The target is an AraC family transcriptional regulator from Escherichia coli, possibly a single domain of it: MFMSDSCLRKQLSKENLTFKKIMLDIKMKHASLFLRTTDKNIDEISCLVGFNSTSYFIKVFKEYYNTTPKKYNGIYSITQSTLP

The starting antibody Fv, numbered sequentially along each chain: VH: EVQLEQSGAELMKPGASVKISCKATGYTLRDYPMEWIKQRPGHSLEWIGEIDPRFDEIYYNEKVKGKVTFTADASSNTAYMQLSSLTSEDSAVYYCARMTFFDDYWGQGTTLTVSS VL: DIELTQSPATLSVTPGDSVSLSCRASQSVDEALHWYQQKSHESPRLLIKYAFMLMSGIPSRFSGSGSGTDFTLSINSVETEDFGVYFCQQSLHNPYTFGGGTKLDIK

A model of the two together, with the target as the first chain:
């Protein structure tokens, strides 16, 4: 069975948009992991997770997690200090 | 369900001040930033600024600095925007909005008319 | 300020047509470009966030693409409820700015 060119292009475009959303989720989860488990600064983390600029990274992170990377790390660092 | 309910329409004279309220239900106001947006009739939307009660941060569009003041009251779960020294250019519909990564919630808009 | 230029200013179509709306930024906004729909006498509604992310409850006939300075909102098979004004907005550079809008009218 053959799809038309138009139908095939729509299907590929839809899959690409889903892929971009999944990649964004992965980037944000990796950023959280770096903040919780390392002493890397925000500039290093934004680069490692693949953002063009730190300001763009901070904007997306803040919207995704509803807090800034700096404040997220501070909250988690307080929690970590209570572990044996 | 998250809802933002704004205060009613205002008819004001030039030089006066007005305070527009935005009452949040369905979530705690202090947990999210709030955007304020202006729309003059027949014009596009204009970003006024953002108040972030989580961290006591306020960001204004530079063009409205000195005209606008944002506040928030945790006990009433209500955000406020005050406009001072009103002119006819302040006549517009004003919106409060909470925009998260996944959802947006808007007030119904408050129409401000400034006429002599 | 980042200027967003939307084209065309008005687009007249018949339901069932497919359309593309353009938004061009005066400098790169990366993917921090969002699309809103506003119907007469209503609050705006976010359709697409970060160039391509379809918001919850928005029909799949809407899609977004672009990065940097050139962005497109596409509507596959326009329905009567889609008529209204569409705005793009950038949120990378302070102040955040909106385009002038594209009015989608019935032909």
């Amino acid at each position: 069975m053959f799809m038309s060119d138009s139908c095939l292009r729509k299907q590929l475009s839809k899959e690409n948009l889903t892929f971009k959303k999944i990649m964004l989720d992965i980037k944000m989860k990796h950023a959280s992991l770096f903040l919780r488990t390392t002493d890397k600064n925000i500039d290093e983390i934004s680069c490692l997770v693949g953002f063009n600029s730190t300001s763009y990274f901070i904007k997306v992170f803040k919207e995704y997690y509803n807090t800034t990377p700096k404040k997220y790390n501070g909250i988690y660092s307080i929690t970590q200090s209570t572990l044996p | 369900e998250v809802q933002l309910e704004q205060s009613g329409a205002e008819l004001m004279k030039p030089g006066a001040s007005v305070k527009i309220s935005c009452k949040a239900t369905g979530y705690t106001l202090r947990d999210y930033p709030m955007e304020w947006i202006k729309q003059r009739p027949g014009h596009s939307l204009e970003w006024i600024g953002e108040i972030d009660p989580r961290f006591d941060e306020i960001y204004y569009n530079e063009k409205v600095k000195g005209k606008v003041t944002f506040t928030a009251d945790a006990s009433s779960n209500t955000a406020y925007m005050q406009l001072s020294s009103l002119t006819s250019e302040d006549s517009a519909v004003y919106y409060c909005a909470r925009m998260t990564f996944f959802d947006d919630y808007w007030g119904q808009g408050t129409t401000l008319t400034v006429s002599s | 300020d980042i200027e967003l230029t939307q084209s065309p200013a008005t687009l007249s179509v018949t339901p069932g047509d497919s359309v593309s709306l353009s938004c061009r930024a005066s400098q790169s906004v990366d993917e921090a470009l969002h699309w809103y729909q506003q119907k007469s006498h209503e609050s705006p509604r976010l359709l697409i966030k970060y160039a391509f992310m379809l918001m919850s409850g928005i029909p799949s006939r809407f899609s977004g693409s672009g990065s940097g300075t050139d962005f497109t909102l596409s509507i596959n098979s326009v329905e009567t409820e889609d008529f209204g004004v569409y705005f793009c907005q950038q949120s990378l550079h302070n102040p955040y700015t909106f385009g002038g809008g594209t009015k989608l009218d019935i032909k």

All structures and effects on binding here are computed predictions, not measurements.

Would serine in place of light-chain Asp30 be expected to raise or lower binding?

Result: Neither, most likely, so the starting design remains the baseline. Asp30, in CDR-L1, rests against target Tyr56. The serine's position is uncertain, but the tie suggests that the negative charge matters little here.

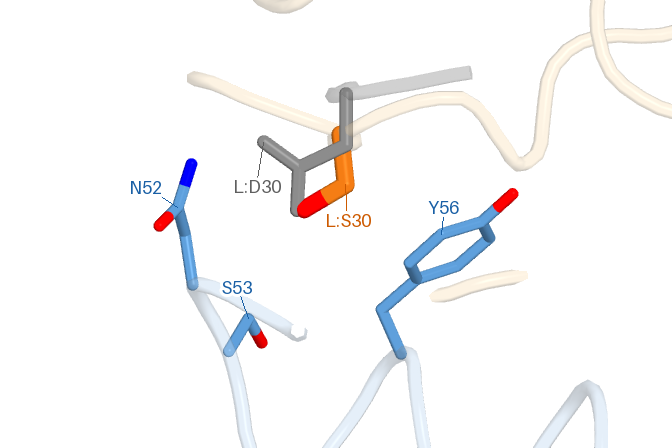
Serine in place of light-chain Asp30 near target Ser53 and Tyr56, with the old side chain gray, the new one orange and target residues blue. Only one of the repeated predictions is pictured each time, with dashes for its possible hydrogen bonds; the discussion ignores those that don't recur across predictions.

How would you characterise the effect of glycine in place of heavy-chain Glu57?

Result: Unfavourable; predicted binding suffers. This CDR-H2 glutamate forms a salt bridge with target Lys71. The variant cannot be placed reliably, but glycine has no side chain to pair with a lysine, which probably explains the loss.

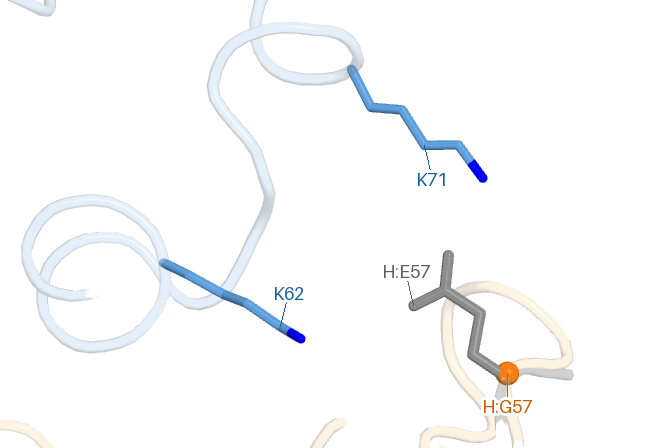
Glycine in place of heavy-chain Glu57, with target Lys62 and Lys71.

Is serine in place of light-chain Tyr50 deleterious?

Result: Yes, it is predicted to be. From CDR-L2, Tyr50 lies against target Tyr56, Val60 and Glu63 and hydrogen-bonds to that glutamate. The variant's geometry is unclear, though serine presumably keeps a hydroxyl without the ring's reach or packing surface.

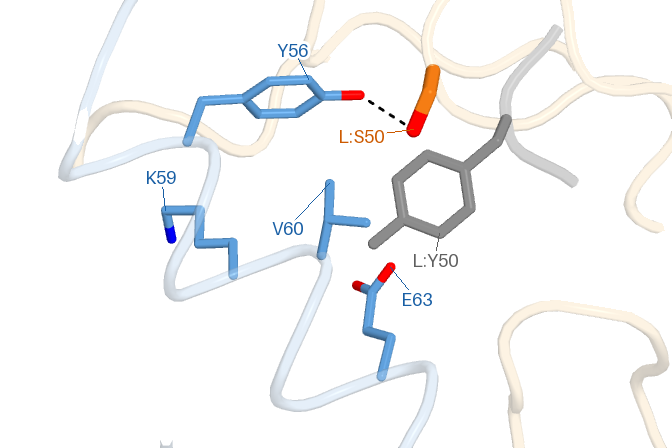
Serine in place of light-chain Tyr50, with target Tyr56, Val60 and Glu63.

What is the net effect of tryptophan in place of light-chain Met53?

Result: A net loss in modelled binding. Met53, also in CDR-L2, leans on target Lys21. No dependable structure emerges for the variant; a rigid indole may fit less easily than flexible methionine.

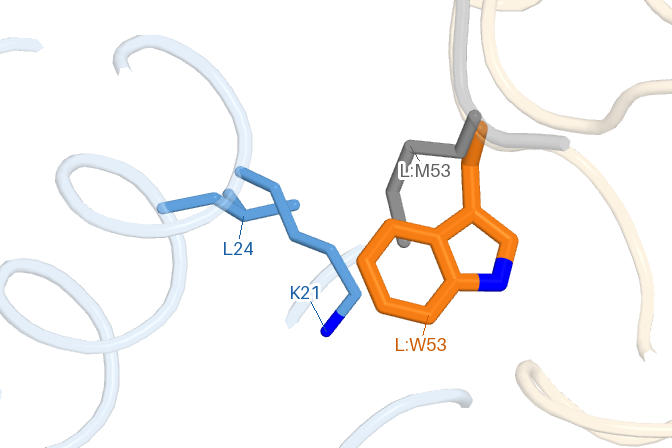
Tryptophan in place of light-chain Met53, overlaid on the baseline's pose beside target Lys21 and Leu24.

Is it bad news to combine asparagine in place of heavy-chain Phe101, tyrosine in place of light-chain Phe52 and methionine in place of light-chain Leu92?

Result: Yes, predicted binding suffers. In the baseline, Phe101 (CDR-H3) contacts target Leu24, Glu63 and Tyr64, Phe52 (CDR-L2) meets Leu17 and Lys20, and Leu92 (CDR-L3) touches Tyr56. Losing a ring to small, polar asparagine could be costly, but the new contacts are unresolved and no single edit can be blamed.

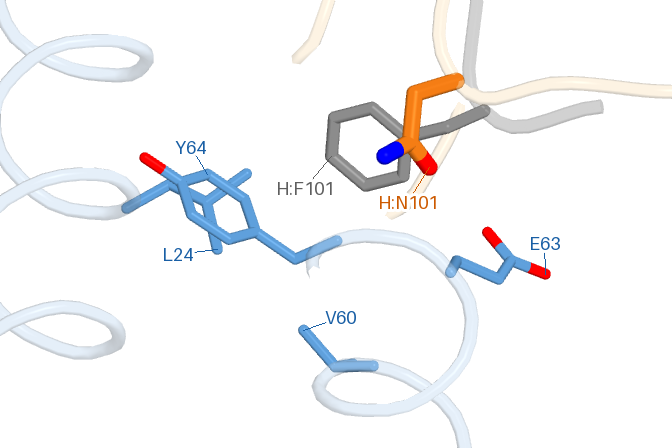
Asparagine in place of heavy-chain Phe101, with target Leu24, Val60, Glu63 and Tyr64.

Should phenylalanine in place of light-chain Tyr96 raise or lower binding?

Result: Lower it, most likely. This CDR-L3 tyrosine hydrogen-bonds to target Lys59, which phenylalanine cannot do. A purely nonpolar ring may sit poorly beside the lysine in this baseline, although the variant's placement is too uncertain to tell.

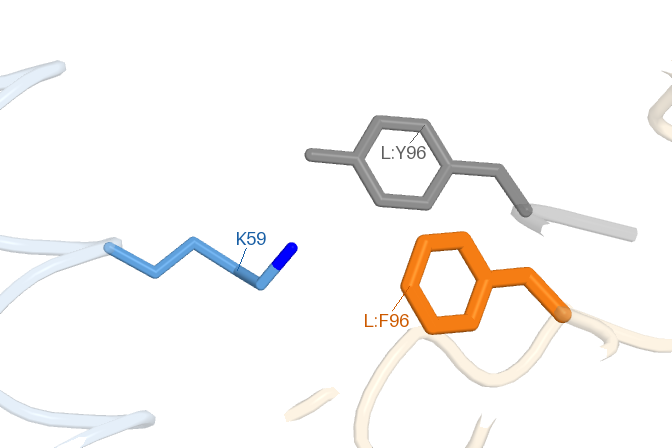
Phenylalanine in place of light-chain Tyr96, with target Lys59.

How would you characterise a heavy-chain variant with phenylalanine in place of Tyr32, phenylalanine in place of Met99 and tyrosine in place of Phe101?

Result: Strongly favourable; predicted binding improves greatly, and all three edits enter the baseline. In CDR-H1, Phe32 settles against target Asn66, which Tyr32 only grazed. In CDR-H3, Phe99 brushes target Glu63, where Met99 had no consistent contact.

Tyr101 keeps the old ring's contacts with target Leu24, Glu63 and Tyr64, adds Val60, and hydrogen-bonds to Asp25 and, backbone to backbone, to Glu63. Tyrosine plausibly suits a nonpolar patch with an acidic rim, though the edits share the credit. Elsewhere, heavy-chain Phe102 gains contact with target Tyr64, while light-chain Tyr50 stops packing against Glu63.

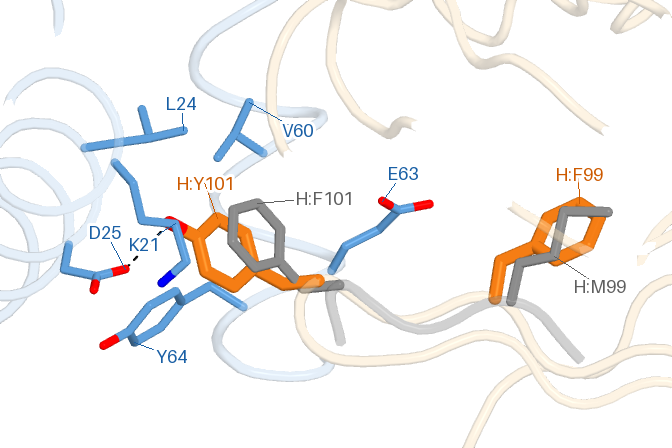
Tyrosine in place of heavy-chain Phe101 and phenylalanine in place of heavy-chain Met99, with target Leu24, Asp25, Val60, Glu63 and Tyr64.

Is tryptophan in place of light-chain Phe52 deleterious?

Result: No, it is predicted to be advantageous, and it joins the baseline. Phe52 by now lies on target Lys20 and Lys21; tryptophan extends to Leu17 and Leu24 too. Covering the leucines and the lysines' carbon chains along this helix apparently outweighs a lost salt bridge between light-chain Glu31 and target Lys20.

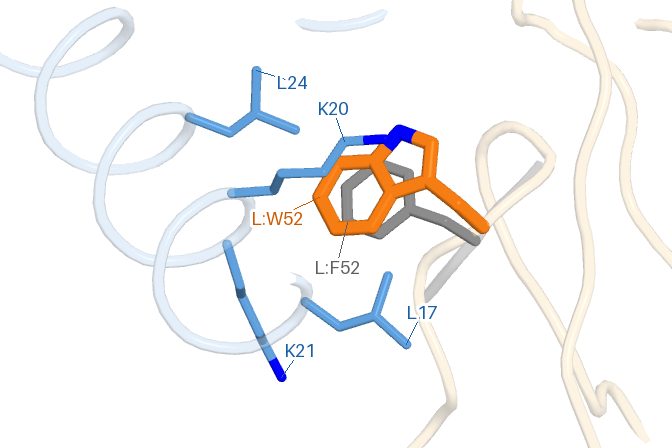
Tryptophan in place of light-chain Phe52, with target Leu17, Lys20, Lys21 and Leu24.

What is the net effect of arginine in place of heavy-chain Thr100, together with tryptophans in place of light-chain Glu31 and Met53?

Result: A large net loss in predicted binding. Thr100 (CDR-H3) skims target Glu63 and Asn66, Glu31 (CDR-L1) rests on Tyr56, and Met53 on Lys21. Each replacement is bulkier, so crowding is plausible, but the variant has no trustworthy structure. Only Trp53 has been tested alone, and it was unfavourable then too.

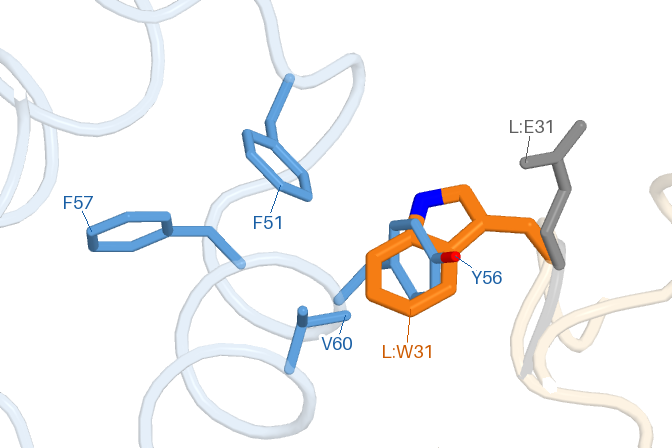
Tryptophan in place of light-chain Glu31, overlaid on the baseline's pose near target Phe51, Tyr56, Phe57 and Val60.

Is aspartate in place of light-chain Tyr96 bad news?

Result: No, predicted binding stays about level, and the baseline keeps tyrosine. Tyr96 now only grazes target Lys59, and aspartate finds no lasting partner. The earlier phenylalanine removed a hydrogen bond that this baseline already lacks, which may explain the different outcomes.

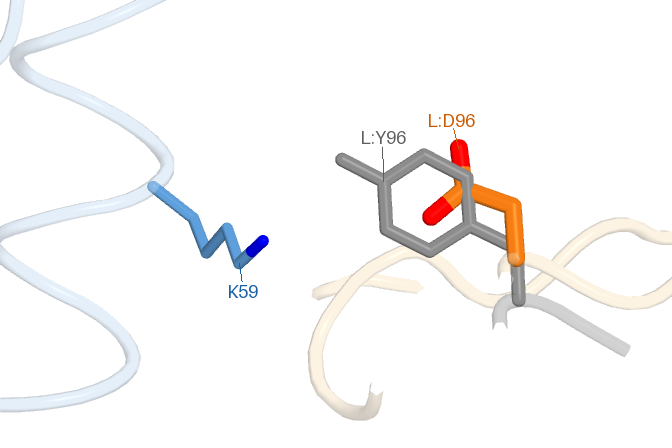
Aspartate in place of light-chain Tyr96, with target Lys59.

Would tryptophan in place of heavy-chain Phe32, valine in place of heavy-chain Phe55 and phenylalanine in place of light-chain Leu92 together raise or lower binding?

Result: Lower it sharply, by prediction. Phe32 contacts target Asn66, Phe55 (CDR-H2) covers Lys71 and Ile75, and Leu92 meets Ser55 and Tyr56. Valine may leave a gap and the larger rings may crowd, but without a settled structure the causes cannot be separated.

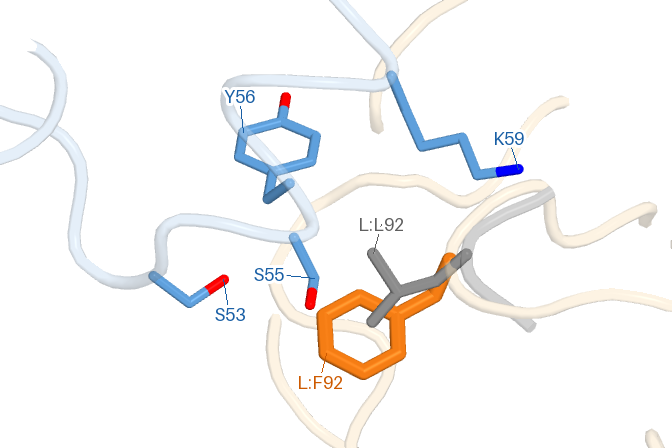
Phenylalanine in place of light-chain Leu92, overlaid on the baseline's pose near target Ser55, Tyr56 and Lys59.

How would you characterise glutamine in place of light-chain Glu31?

Result: Neutral; modelled binding is essentially unaltered, and glutamate stays. Both residues rest on target Tyr56, suggesting that shape matters more than charge for this contact. Light-chain Trp52 loses touch with target Leu17 at no evident cost.

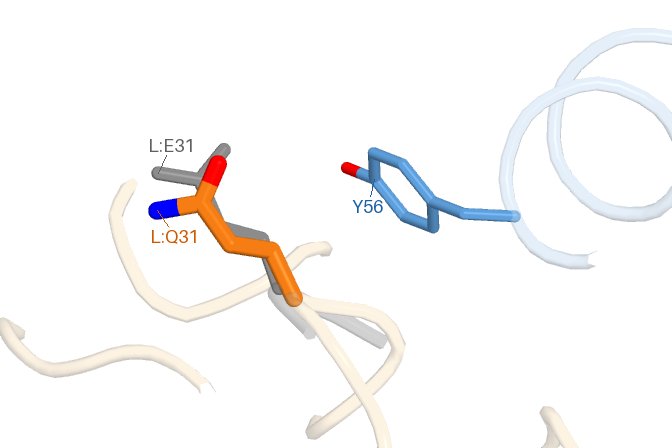
Glutamine in place of light-chain Glu31, with target Tyr56.

Is tyrosine in place of light-chain Trp52 deleterious?

Result: Yes, severely so in the prediction. Tyrosine retains target Leu17 and Lys20 but gives up Lys21 and Leu24, and a new contact between heavy-chain Arg54 and target Asn66 does not compensate. Like phenylalanine, it seems too small to span this helical surface.

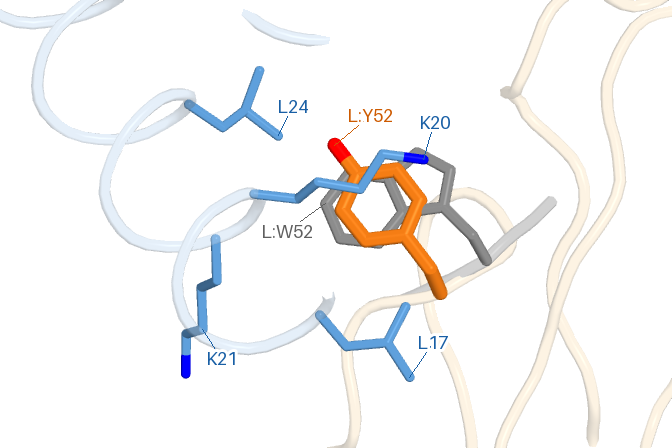
Tyrosine in place of light-chain Trp52, with target Leu17, Lys20, Lys21 and Leu24.

What is the net effect of arginine in place of heavy-chain Glu57?

Result: A large net loss in computed binding. The salt bridge to target Lys71 disappears and arginine holds no stable contact, although heavy-chain Asp31 gains a backbone hydrogen bond to target Asn66. Together with the glycine variant, this points to a need for negative charge, and arginine may also repel the lysine.

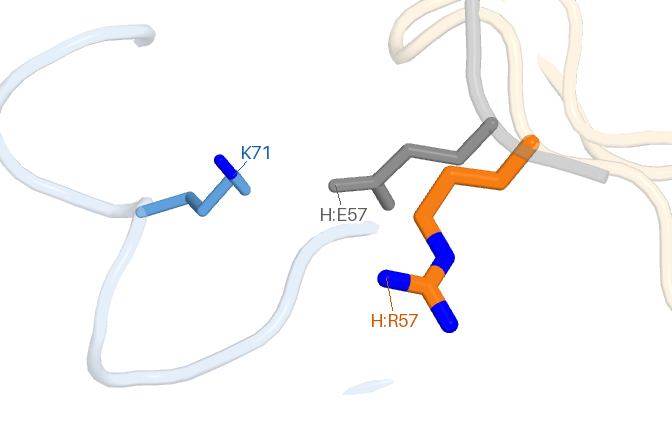
Arginine in place of heavy-chain Glu57, with target Lys71.

Is it bad news to combine leucine in place of heavy-chain Phe102, phenylalanine in place of light-chain Leu92 and tryptophan in place of light-chain Tyr96?

Result: Yes, predicted binding falls steeply. Phe102 (CDR-H3) lies against target Tyr64 and Pro84, Leu92 against Ser55 and Tyr56, and Tyr96 just reaches Lys59. The variant's arrangement is undetermined. Phe92 has now appeared in two much poorer variants, which makes it suspect without isolating it.

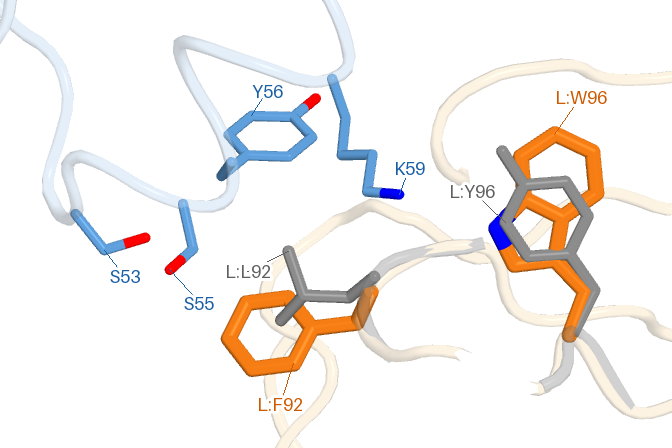
Phenylalanine and tryptophan in place of light-chain Leu92 and Tyr96, overlaid on the baseline's pose near target Ser55, Tyr56 and Lys59.

Should phenylalanine in place of heavy-chain Pro33 raise or lower binding?

Result: Raise it, most likely, and the edit is kept. This CDR-H1 proline hardly reaches target Lys62 and Asn66, whereas phenylalanine sits against both, probably filling spare room. Salt bridges also form from heavy-chain Asp52 to target Lys71 and from light-chain Glu31 to target Lys20, and light-chain Tyr96 hydrogen-bonds to target Lys62.

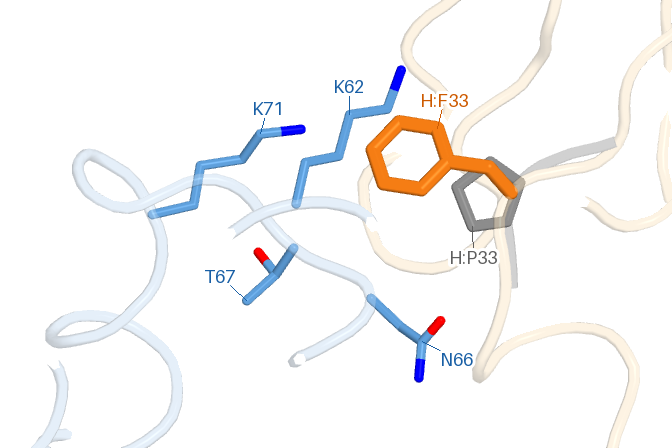
Phenylalanine in place of heavy-chain Pro33, with target Lys62, Asn66, Thr67 and Lys71.

This variant is the best overall, with a confidently modelled interface and far better predicted binding than the start. It carries heavy-chain Phe32, Phe33, Phe99 and Tyr101 and light-chain Trp52: VH: EVQLEQSGAELMKPGASVKISCKATGYTLRDFFMEWIKQRPGHSLEWIGEIDPRFDEIYYNEKVKGKVTFTADASSNTAYMQLSSLTSEDSAVYYCARFTYFDDYWGQGTTLTVSS VL: DIELTQSPATLSVTPGDSVSLSCRASQSVDEALHWYQQKSHESPRLLIKYAWMLMSGIPSRFSGSGSGTDFTLSINSVETEDFGVYFCQQSLHNPYTFGGGTKLDIK

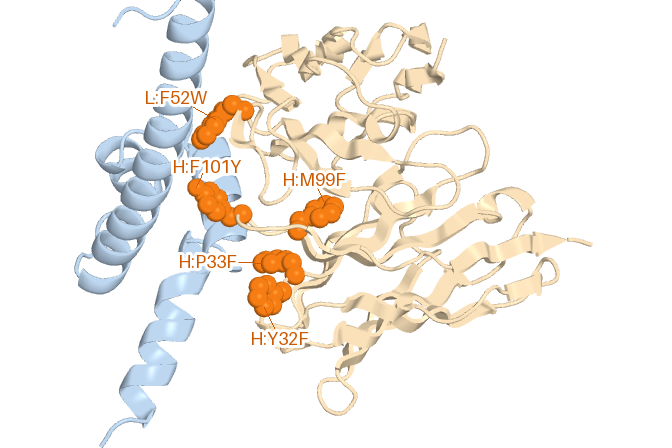
The final complex, with the target pale blue, the binder pale orange and side chains that differ from the start as orange spheres.

The predictions favour aromatic side chains against this target's mostly helical surface. Light-chain Trp52 spans target Leu17, Lys20, Lys21 and Leu24, and light-chain Tyr50 covers Tyr56 and Val60 while hydrogen-bonding to Glu63. Heavy-chain Phe33 fits against target Lys62 and Asn66. Heavy-chain Tyr101 joins packing around target Leu24 and Tyr64 with a hydrogen bond to Asp25, although its benefit appears only alongside Phe32 and Phe99.

They also favour an acid at heavy-chain position 57, facing target Lys71. Heavy-chain Glu50 and Asp52 and light-chain Lys49 supply further charge pairs, to target Lys62, Lys71 and Glu63 respectively, but are untested. Charge appears dispensable at light-chain positions 30 and 31.

The edits to avoid, by these predictions, are glycine or arginine at heavy-chain 57 and, in the light chain, serine at 50, smaller rings at 52, tryptophan at 53 and phenylalanine at 96. Added bulk seems to help where there is target surface left to cover, and it looks risky where a side chain already fits.